# Reworking a Nanobody Loop Against a Bacterial Thioredoxin

The target is thioredoxin from Flavobacteriaceae bacterium TMED42, possibly one domain of it. The binder is a nanobody, and both chains are numbered sequentially from their first residue.

Target sequence: MKTAKYFSASWCGPCKMFKPVVQELINEGHSIEMIDVDENQELAQQYSIMSIPALVFEDDGKVVDSLLGATTKEDLVQRLS

Starting binder sequence: QVQLQESGGGLVQSGGSLRLSCAASRNISILSRNGWYRQAPGNQRELVASISSDGITNYVDSVKGRFTISRDIAENTVYLQMNSLNPEDTAVYYCKGEEPLPDGVSFYWGKGTQVTVSS

Here is the predicted structure of the unmutated complex.
């Protein structure tokens, strides 16, 4: 099962601008978990997240790819397909 | 990559003062915002104070009037002056730096320094 984790924070301007794209994919049925790095410091550390926004793509719970920064809806759909 | 190193923590009696320092491995001017956070056992890390590159400061209500954040470009260091300490201020204090990127923000954490306030 292809899933993603979206790492962000409320103080991150680019994260706030990208959030609507991520929410749209969630509303369309894609499995994306939104993770605030300030509320989830241990998880962010486990995934070695040092910049945000960041996406980690998983297949059956195993990391298969990652992306730093914002991207397009089309790129995200392709990565989750 | 920026490395941050805290110092100045320790044990202090209630009502006392401490000054925390956060030395940066590279020119601190590349950071758009610096902050001090604290984490008591069993709690999430919380913002205590922040300062932007243009000098705008913010504080959590519980430390207003007691704590002062500052940056010193020449010393390449961020400070937290903590006055009128009470036992509720006991925590590990972490320094954070934020660096702007074209499509995001990089952030850097220090390893923390323990502050213990006895009654």
């Amino acid at each position: 099962m292809k899933t993603a984790k979206y790492f962000s924070a409320s103080w991150c301007g680019p994260c706030k601008m990208f959030k609507p794209v991520v929410q749209e994919l969630i509303n369309e049925g894609h499995s994306i978990e939104m993770i605030d790095v300030d509320e989830n410091q241990e998880l962010a550390q486990q995934y070695s997240i040092m910049s945000i926004p960041a996406l980690v793509f998983e297949d059956d719970g195993k990391v298969v790819d990652s992306l730093l920064g914002a991207t397009t809806k089309e790129d995200l759909v392709q990565r989750l397909s | 990559q920026v490395q941050l190193q805290e110092s100045g923590g320790g044990l202090v009696q209630s009502g006392g003062s401490l000054r925390l320092s956060c030395a940066a491995s590279r020119n601190i001017s590349i950071l758009s915002r610096n902050g001090w956070y604290r984490q008591a056992p069993g709690n999430q890390r919380e913002l205590v104070a922040s300062i932007s590159s243009d000098g705008i400061t913010n504080y959590v209500d519980s430390v207003k009037g007691r704590f002062t954040i500052s940056r010193d470009i020449a010393e390449n260091t961020v400070y937290l002056q903590m006055n009128s300490l009470n036992p509720e201020d006991t925590a590990v204090y972490y320094c954070k730096g934020e660096e702007p990127l074209p499509d995001g923000v990089s952030f850097y954490w220090g390893k923390g320094t323990q502050v213990t306030v006895s009654s």

Thioredoxins are small redox proteins with a Trp-Cys-Gly-Pro-Cys active site, here residues 11 to 15 of the target. The site includes Trp11, Cys12 and Pro14, the 49 to 53 loop (Ile49, Met50, Ser51, Ile52, Pro53), and Leu68, Gly69 and Ala70. Much of it is hydrophobic, with Asp38, Glu39 and Gln41 adding polar character.

In the starting model, the binder's CDR3 made most of the contacts. Lys96 formed a salt bridge with target Asp38, Glu98 and Val105 lay against Trp11, and Phe107 covered residues 49 to 52. Val105 and Phe107 also made backbone hydrogen bonds to Ile52 and Met50. From the framework, Gln1 touched Met50 and Arg45 touched Gln41.

All structures and binding effects described here were computed, not measured in the laboratory.

Each step tested a mutation on the template, the best design so far.

## Step 1: E98M

Glu98, in CDR3, rested against target Trp11. The mutation exchanged its negative charge for a flexible, hydrophobic side chain of similar length.

E98M was predicted to impair binding, so the template stayed unchanged. The model did not settle on a reliable placement for Met98. Losing the negative charge may have mattered, though the contacts cannot show how.

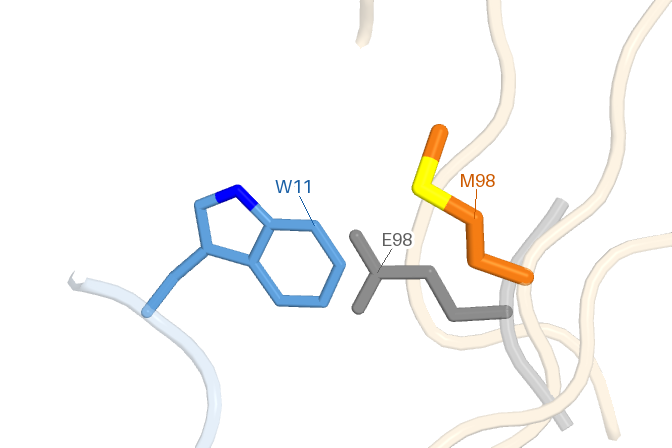
Close-up of E98M, with the old side chain in gray, the new one in orange and target residue Trp11 in blue. In every panel, a dashed line is a polar contact in that particular model; some don't hold up in repeat predictions, and the text doesn't count them.

## Step 2: K96F

Lys96, also in CDR3, paired its positive charge with the negative charge of target Asp38. Phenylalanine brought an aromatic ring and no charge.

The predicted effect was negative, and Lys96 was kept. No dependable position emerged for Phe96. A likely reason is that a neutral ring cannot replace the salt bridge to Asp38.

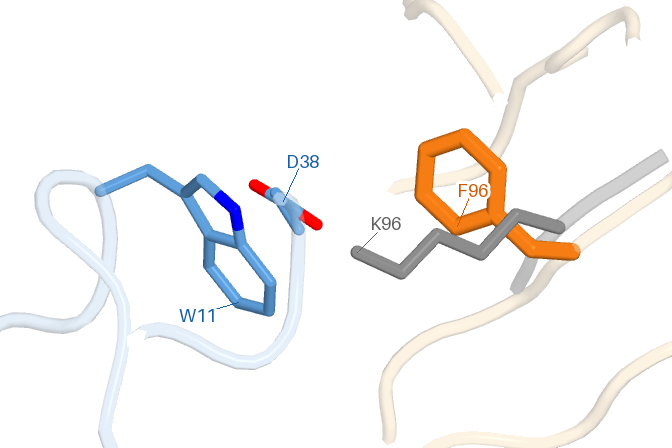
Close-up of K96F, with target residues Trp11 and Asp38.

## Step 3: V105H

The small, hydrophobic side chain of Val105 sat against target Trp11, while its backbone hydrogen-bonded with that of Ile52. Histidine is larger and more polar.

This mutation was expected to hurt binding, and it was not carried forward. The modelled placement of His105 was too uncertain to interpret contact by contact. The added bulk and polarity probably suited the hydrophobic surroundings poorly.

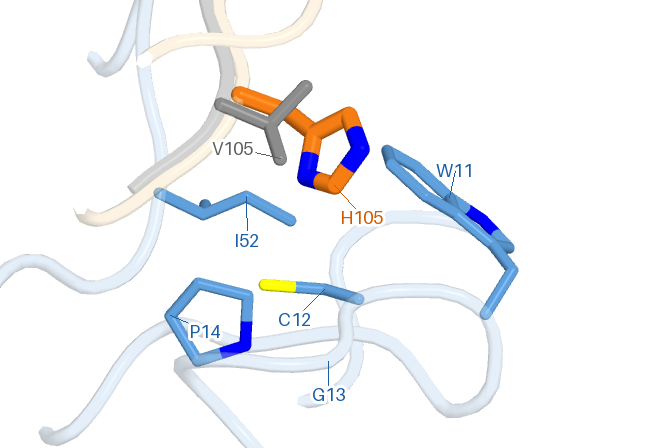
Close-up of V105H, with target residues Trp11, Cys12, Gly13, Pro14 and Ile52.

## Step 4: G104S

Gly104 came only lightly near target Pro14, Ile52 and Pro53. Serine added a small, polar side chain to this CDR3 position.

Here the predicted effect was strongly positive, and G104S became part of the template. Ser104 itself still made only light contacts, now including Ser51. Nearby, binder Ser106 gained a hydrogen bond to target Ser51, which may account for some of the predicted gain.

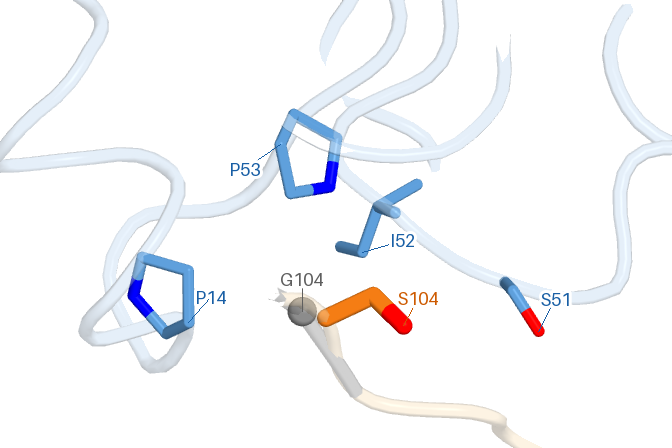
Close-up of G104S, with target residues Pro14, Ser51, Ile52 and Pro53.

## Step 5: V105R

In the new template, Val105 lay against both Trp11 and Cys12 of the target and kept its backbone hydrogen bond with Ile52. Arginine put a long, positively charged side chain there.

V105R was predicted to be very harmful, and valine stayed. Arg105 had no trustworthy modelled position. As with histidine, a bulkier and more polar side chain seems a poor match for this hydrophobic spot.

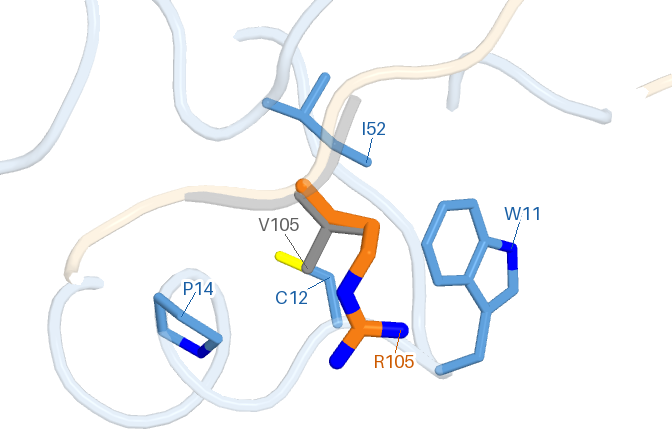
Close-up of V105R, with target residues Trp11, Cys12, Pro14 and Ile52.

## Step 6: D103K

Asp103 made slight contact with target Pro14, Pro53, Gly69 and Ala70. Lysine reversed its charge and lengthened the side chain.

The mutation was predicted to improve binding, and the template now carried D103K as well as G104S. Lys103 lay against Gly69 and Ala70, with a backbone hydrogen bond to Ala70, and the backbone of Val105 gained one to Ser51. The Lys96 salt bridge and an Arg45 hydrogen bond to Gln41 disappeared from the model, as did a Phe107 contact with Val37. The longer side chain's better reach is one plausible reason for the gain.

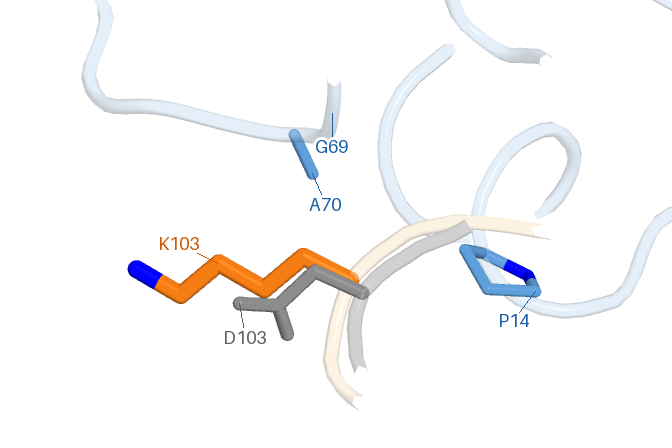
Close-up of D103K, with target residues Pro14, Gly69 and Ala70.

## Step 7: E98I

Glu98 still rested against target Trp11. Isoleucine offered a branched, hydrophobic side chain without charge.

Binding was predicted to be greatly impaired, so Glu98 remained. Ile98 kept the Trp11 contact, and Val105 gained one with Ile52, but Lys103 no longer lay against Gly69. Contact with Trp11 was evidently not enough, and the lost charge may again have counted.

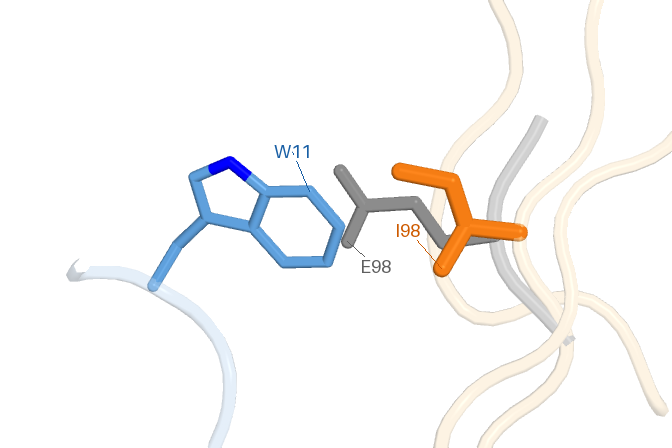
Close-up of E98I, with target residue Trp11.

## Step 8: E98W

The same glutamate was next replaced by tryptophan, a large aromatic residue that could meet target Trp11 ring to ring.

E98W was predicted to be very harmful and was dropped. Trp98 did touch Trp11, and binder residues Arg33, Tyr37 and Gln44 gained contacts with Trp11, Gln41 and Glu42 respectively. In exchange, Lys103 lost Gly69 and Phe107 lost Trp11. The large side chain may have disturbed its neighbors.

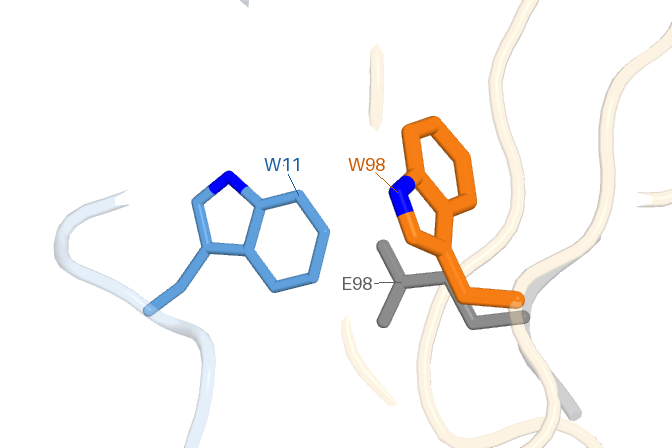
Close-up of E98W, with target residue Trp11.

## Step 9: R33V

Arg33, in CDR1, made only passing contact with target Trp11. Valine is shorter and uncharged.

The mutation was expected to hurt, and Arg33 was retained. Val33 had no lasting contact with the target. Gln44 gained contact with Glu39, including a hydrogen bond to its backbone, while Val105 lost its backbone hydrogen bond to Ser51. Arginine's length or charge may help here, but the slight original contact leaves the reason unclear.

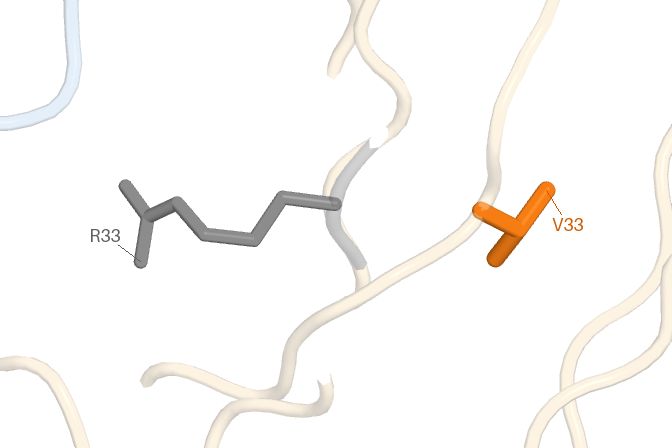
Close-up of R33V, with the old binder laid onto the new pose and no target residue close enough to be drawn.

## Step 10: F107Y

Phe107 touched target Trp11, Ile49, Met50, Ser51 and Ile52, and its backbone hydrogen-bonded with that of Met50. Tyrosine kept the aromatic ring and added a hydroxyl group.

F107Y was predicted to be essentially neutral, and the template kept phenylalanine. Tyr107 retained the backbone hydrogen bond and the contacts with Trp11, Met50 and Ile52, adding Val37 but losing Ile49 and Ser51. Gln1 also regained contact with Met50. Keeping the ring probably preserved most of what mattered.

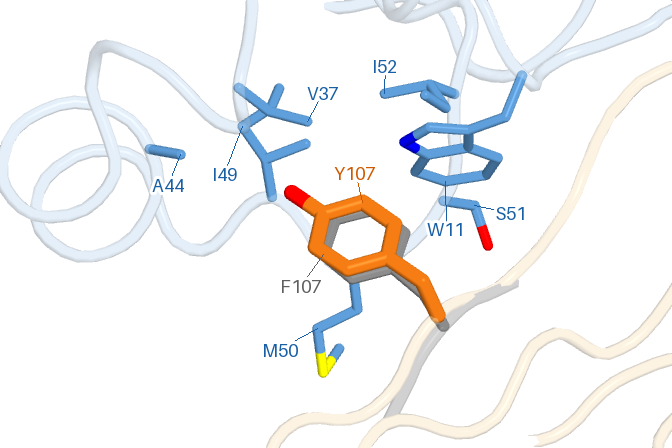
Close-up of F107Y, with target residues Trp11, Val37, Ala44, Ile49, Met50, Ser51 and Ile52.

## Step 11: S104M

Ser104, introduced in step 4, lightly touched target residues including Pro14, Ser51, Pro53 and Leu68. Methionine was longer and hydrophobic.

Little change in binding was predicted, and serine stayed. Met104 made firmer contact with Ser51, Leu68 and Gly69, but Val105 lost its backbone hydrogen bond to Ser51. These changes may have offset each other.

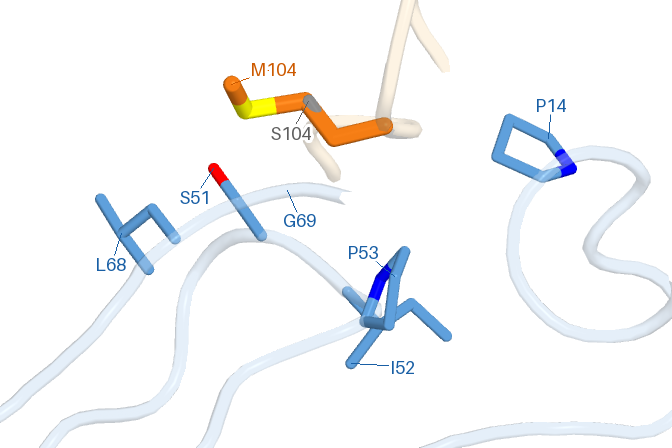
Close-up of S104M, with target residues Pro14, Ser51, Ile52, Pro53, Leu68 and Gly69.

## Step 12: F107K

Phe107 still covered Trp11 and residues 49 to 52 of the target. Lysine replaced its ring with a flexible, positively charged chain.

A large loss of binding was predicted, so the template did not change. Lys107 could not be placed with confidence. Unlike tyrosine, lysine has no aromatic ring to fill this largely hydrophobic area.

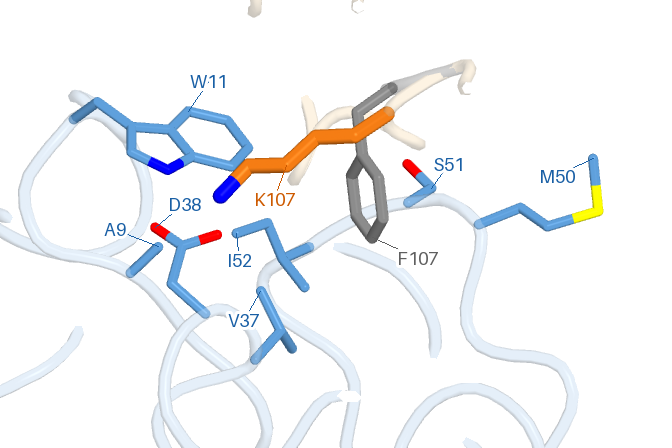
Close-up of F107K, with the variant laid onto the earlier design's pose and target residues Ala9, Trp11, Val37, Asp38, Met50, Ser51 and Ile52.

## Step 13: L101F

Leu101, in CDR3, just reached target Ser51. Phenylalanine exchanged one hydrophobic side chain for a larger, aromatic one.

L101F was predicted to be helpful and joined the template. Phe101 made only slight contact, now with Pro14 instead of Ser51. The contacts therefore do not explain the gain.

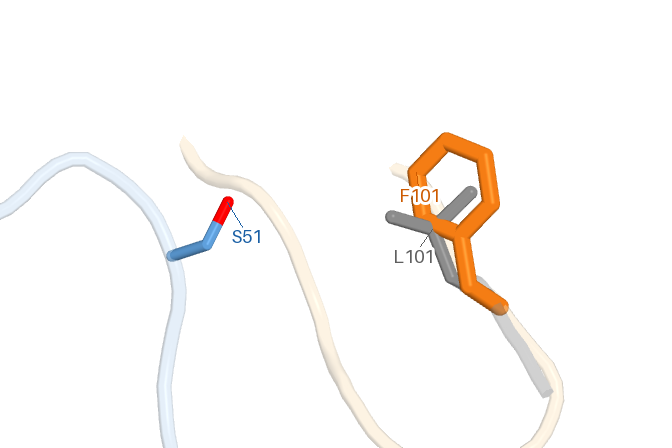
Close-up of L101F, with target residue Ser51.

## Step 14: S106G

Ser106 held a hydrogen bond to target Ser51. Glycine removed its side chain, hydroxyl group included.

The predicted effect was negative, and Ser106 was kept. Gly106 only brushed Met50 and Ser51. Ser104 picked up a hydrogen bond to Ser51 and Phe107 a contact with Val37, but neither made up the predicted loss. The missing hydroxyl is the likeliest cause.

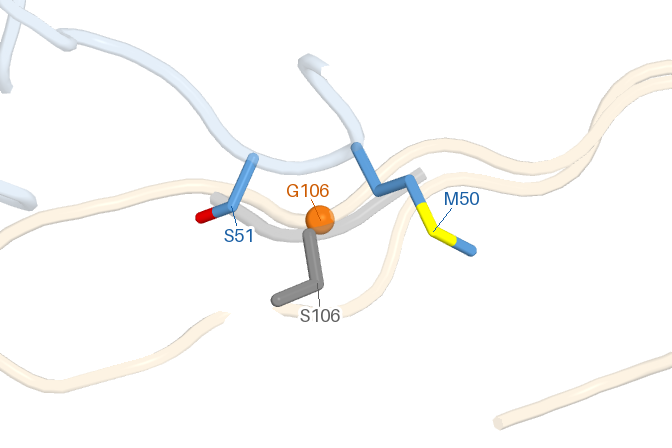
Close-up of S106G, with target residues Met50 and Ser51.

## Step 15: K96V

Without its earlier salt bridge, Lys96 now made just light contact with target Trp11 and Asp38. Valine was shorter and neutral.

K96V was predicted to impair binding severely and was rejected. Val96 held no stable contact with the target. A positive charge near Asp38 may still have been useful, even without a modelled salt bridge.

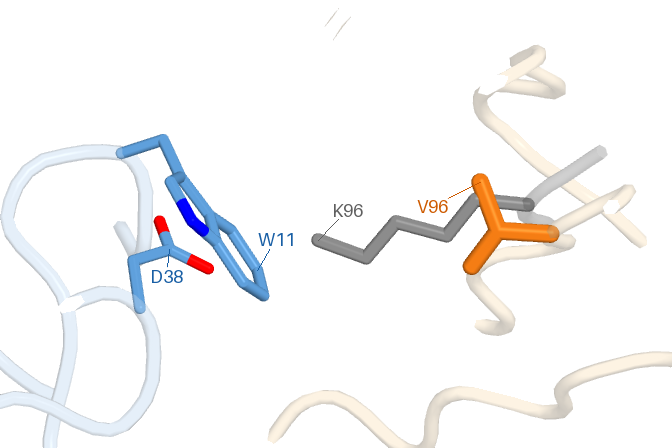
Close-up of K96V, with target residues Trp11 and Asp38.

## Step 16: K103L

Lys103, introduced in step 6, lay against target Gly69 and Ala70 and shared a backbone hydrogen bond with Ala70. Leucine removed the charge but remained hydrophobic and fairly long.

The mutation was predicted to be harmless but no improvement, so lysine stayed. Leu103 kept the Ala70 contact and the backbone hydrogen bond, losing only Gly69. The positive charge therefore seems dispensable here.

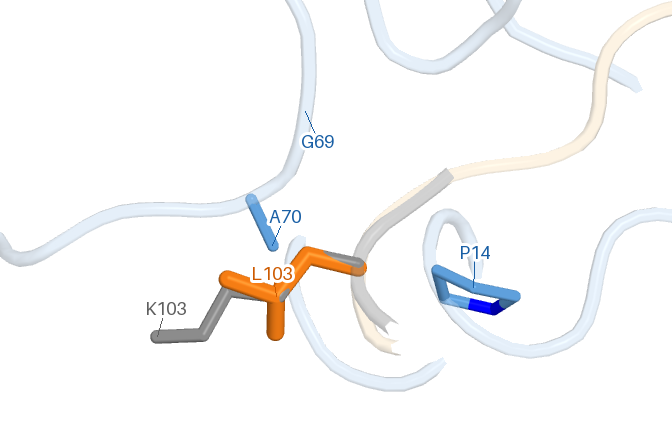
Close-up of K103L, with target residues Pro14, Gly69 and Ala70.

## The Final Design

The best design carried L101F + D103K + G104S, and its binding was predicted to be far stronger than that of the starting design. Confidence in its modelled interface was moderate.

Final binder sequence: QVQLQESGGGLVQSGGSLRLSCAASRNISILSRNGWYRQAPGNQRELVASISSDGITNYVDSVKGRFTISRDIAENTVYLQMNSLNPEDTAVYYCKGEEPFPKSVSFYWGKGTQVTVSS

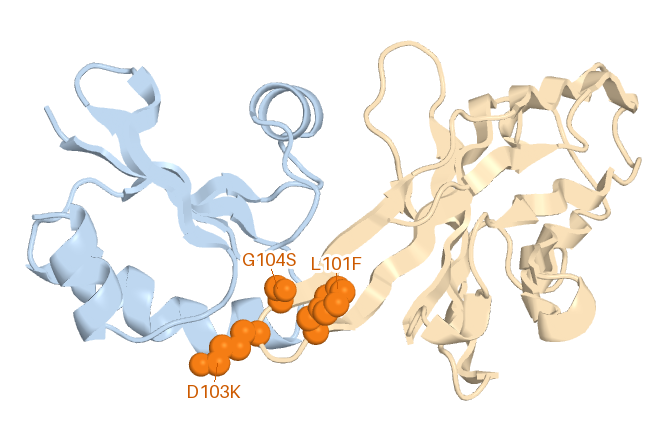
The whole final complex, with the target in pale blue, the binder in pale orange and the side chains that differ from the start as orange spheres.

## What This Target Wants from a Binder

The predictions favored a CDR3 that covers Trp11 and the 49 to 52 loop of the target. Position 107 wanted an aromatic ring: phenylalanine and tyrosine were nearly equal, while lysine was much worse. Position 105 favored small, hydrophobic valine over histidine or arginine.

Charge mattered in places. Lysine at 96, near Asp38, was preferred to phenylalanine and valine. Glutamate at 98 outperformed methionine, isoleucine and tryptophan, although two of these kept the Trp11 contact, so touching Trp11 is a poor guide by itself.

Near Ser51, serine at 106 was favored over glycine. At 104, serine was predicted to be much better than glycine, and methionine matched it. At 103, lysine improved on aspartate and leucine did as well, which points to reach rather than positive charge. Phenylalanine at 101 and arginine at 33 were also favored, for reasons the contacts leave open.

The predictions advise against polar bulk at 105, loss of the ring at 107 and loss of charge at 96 or 98.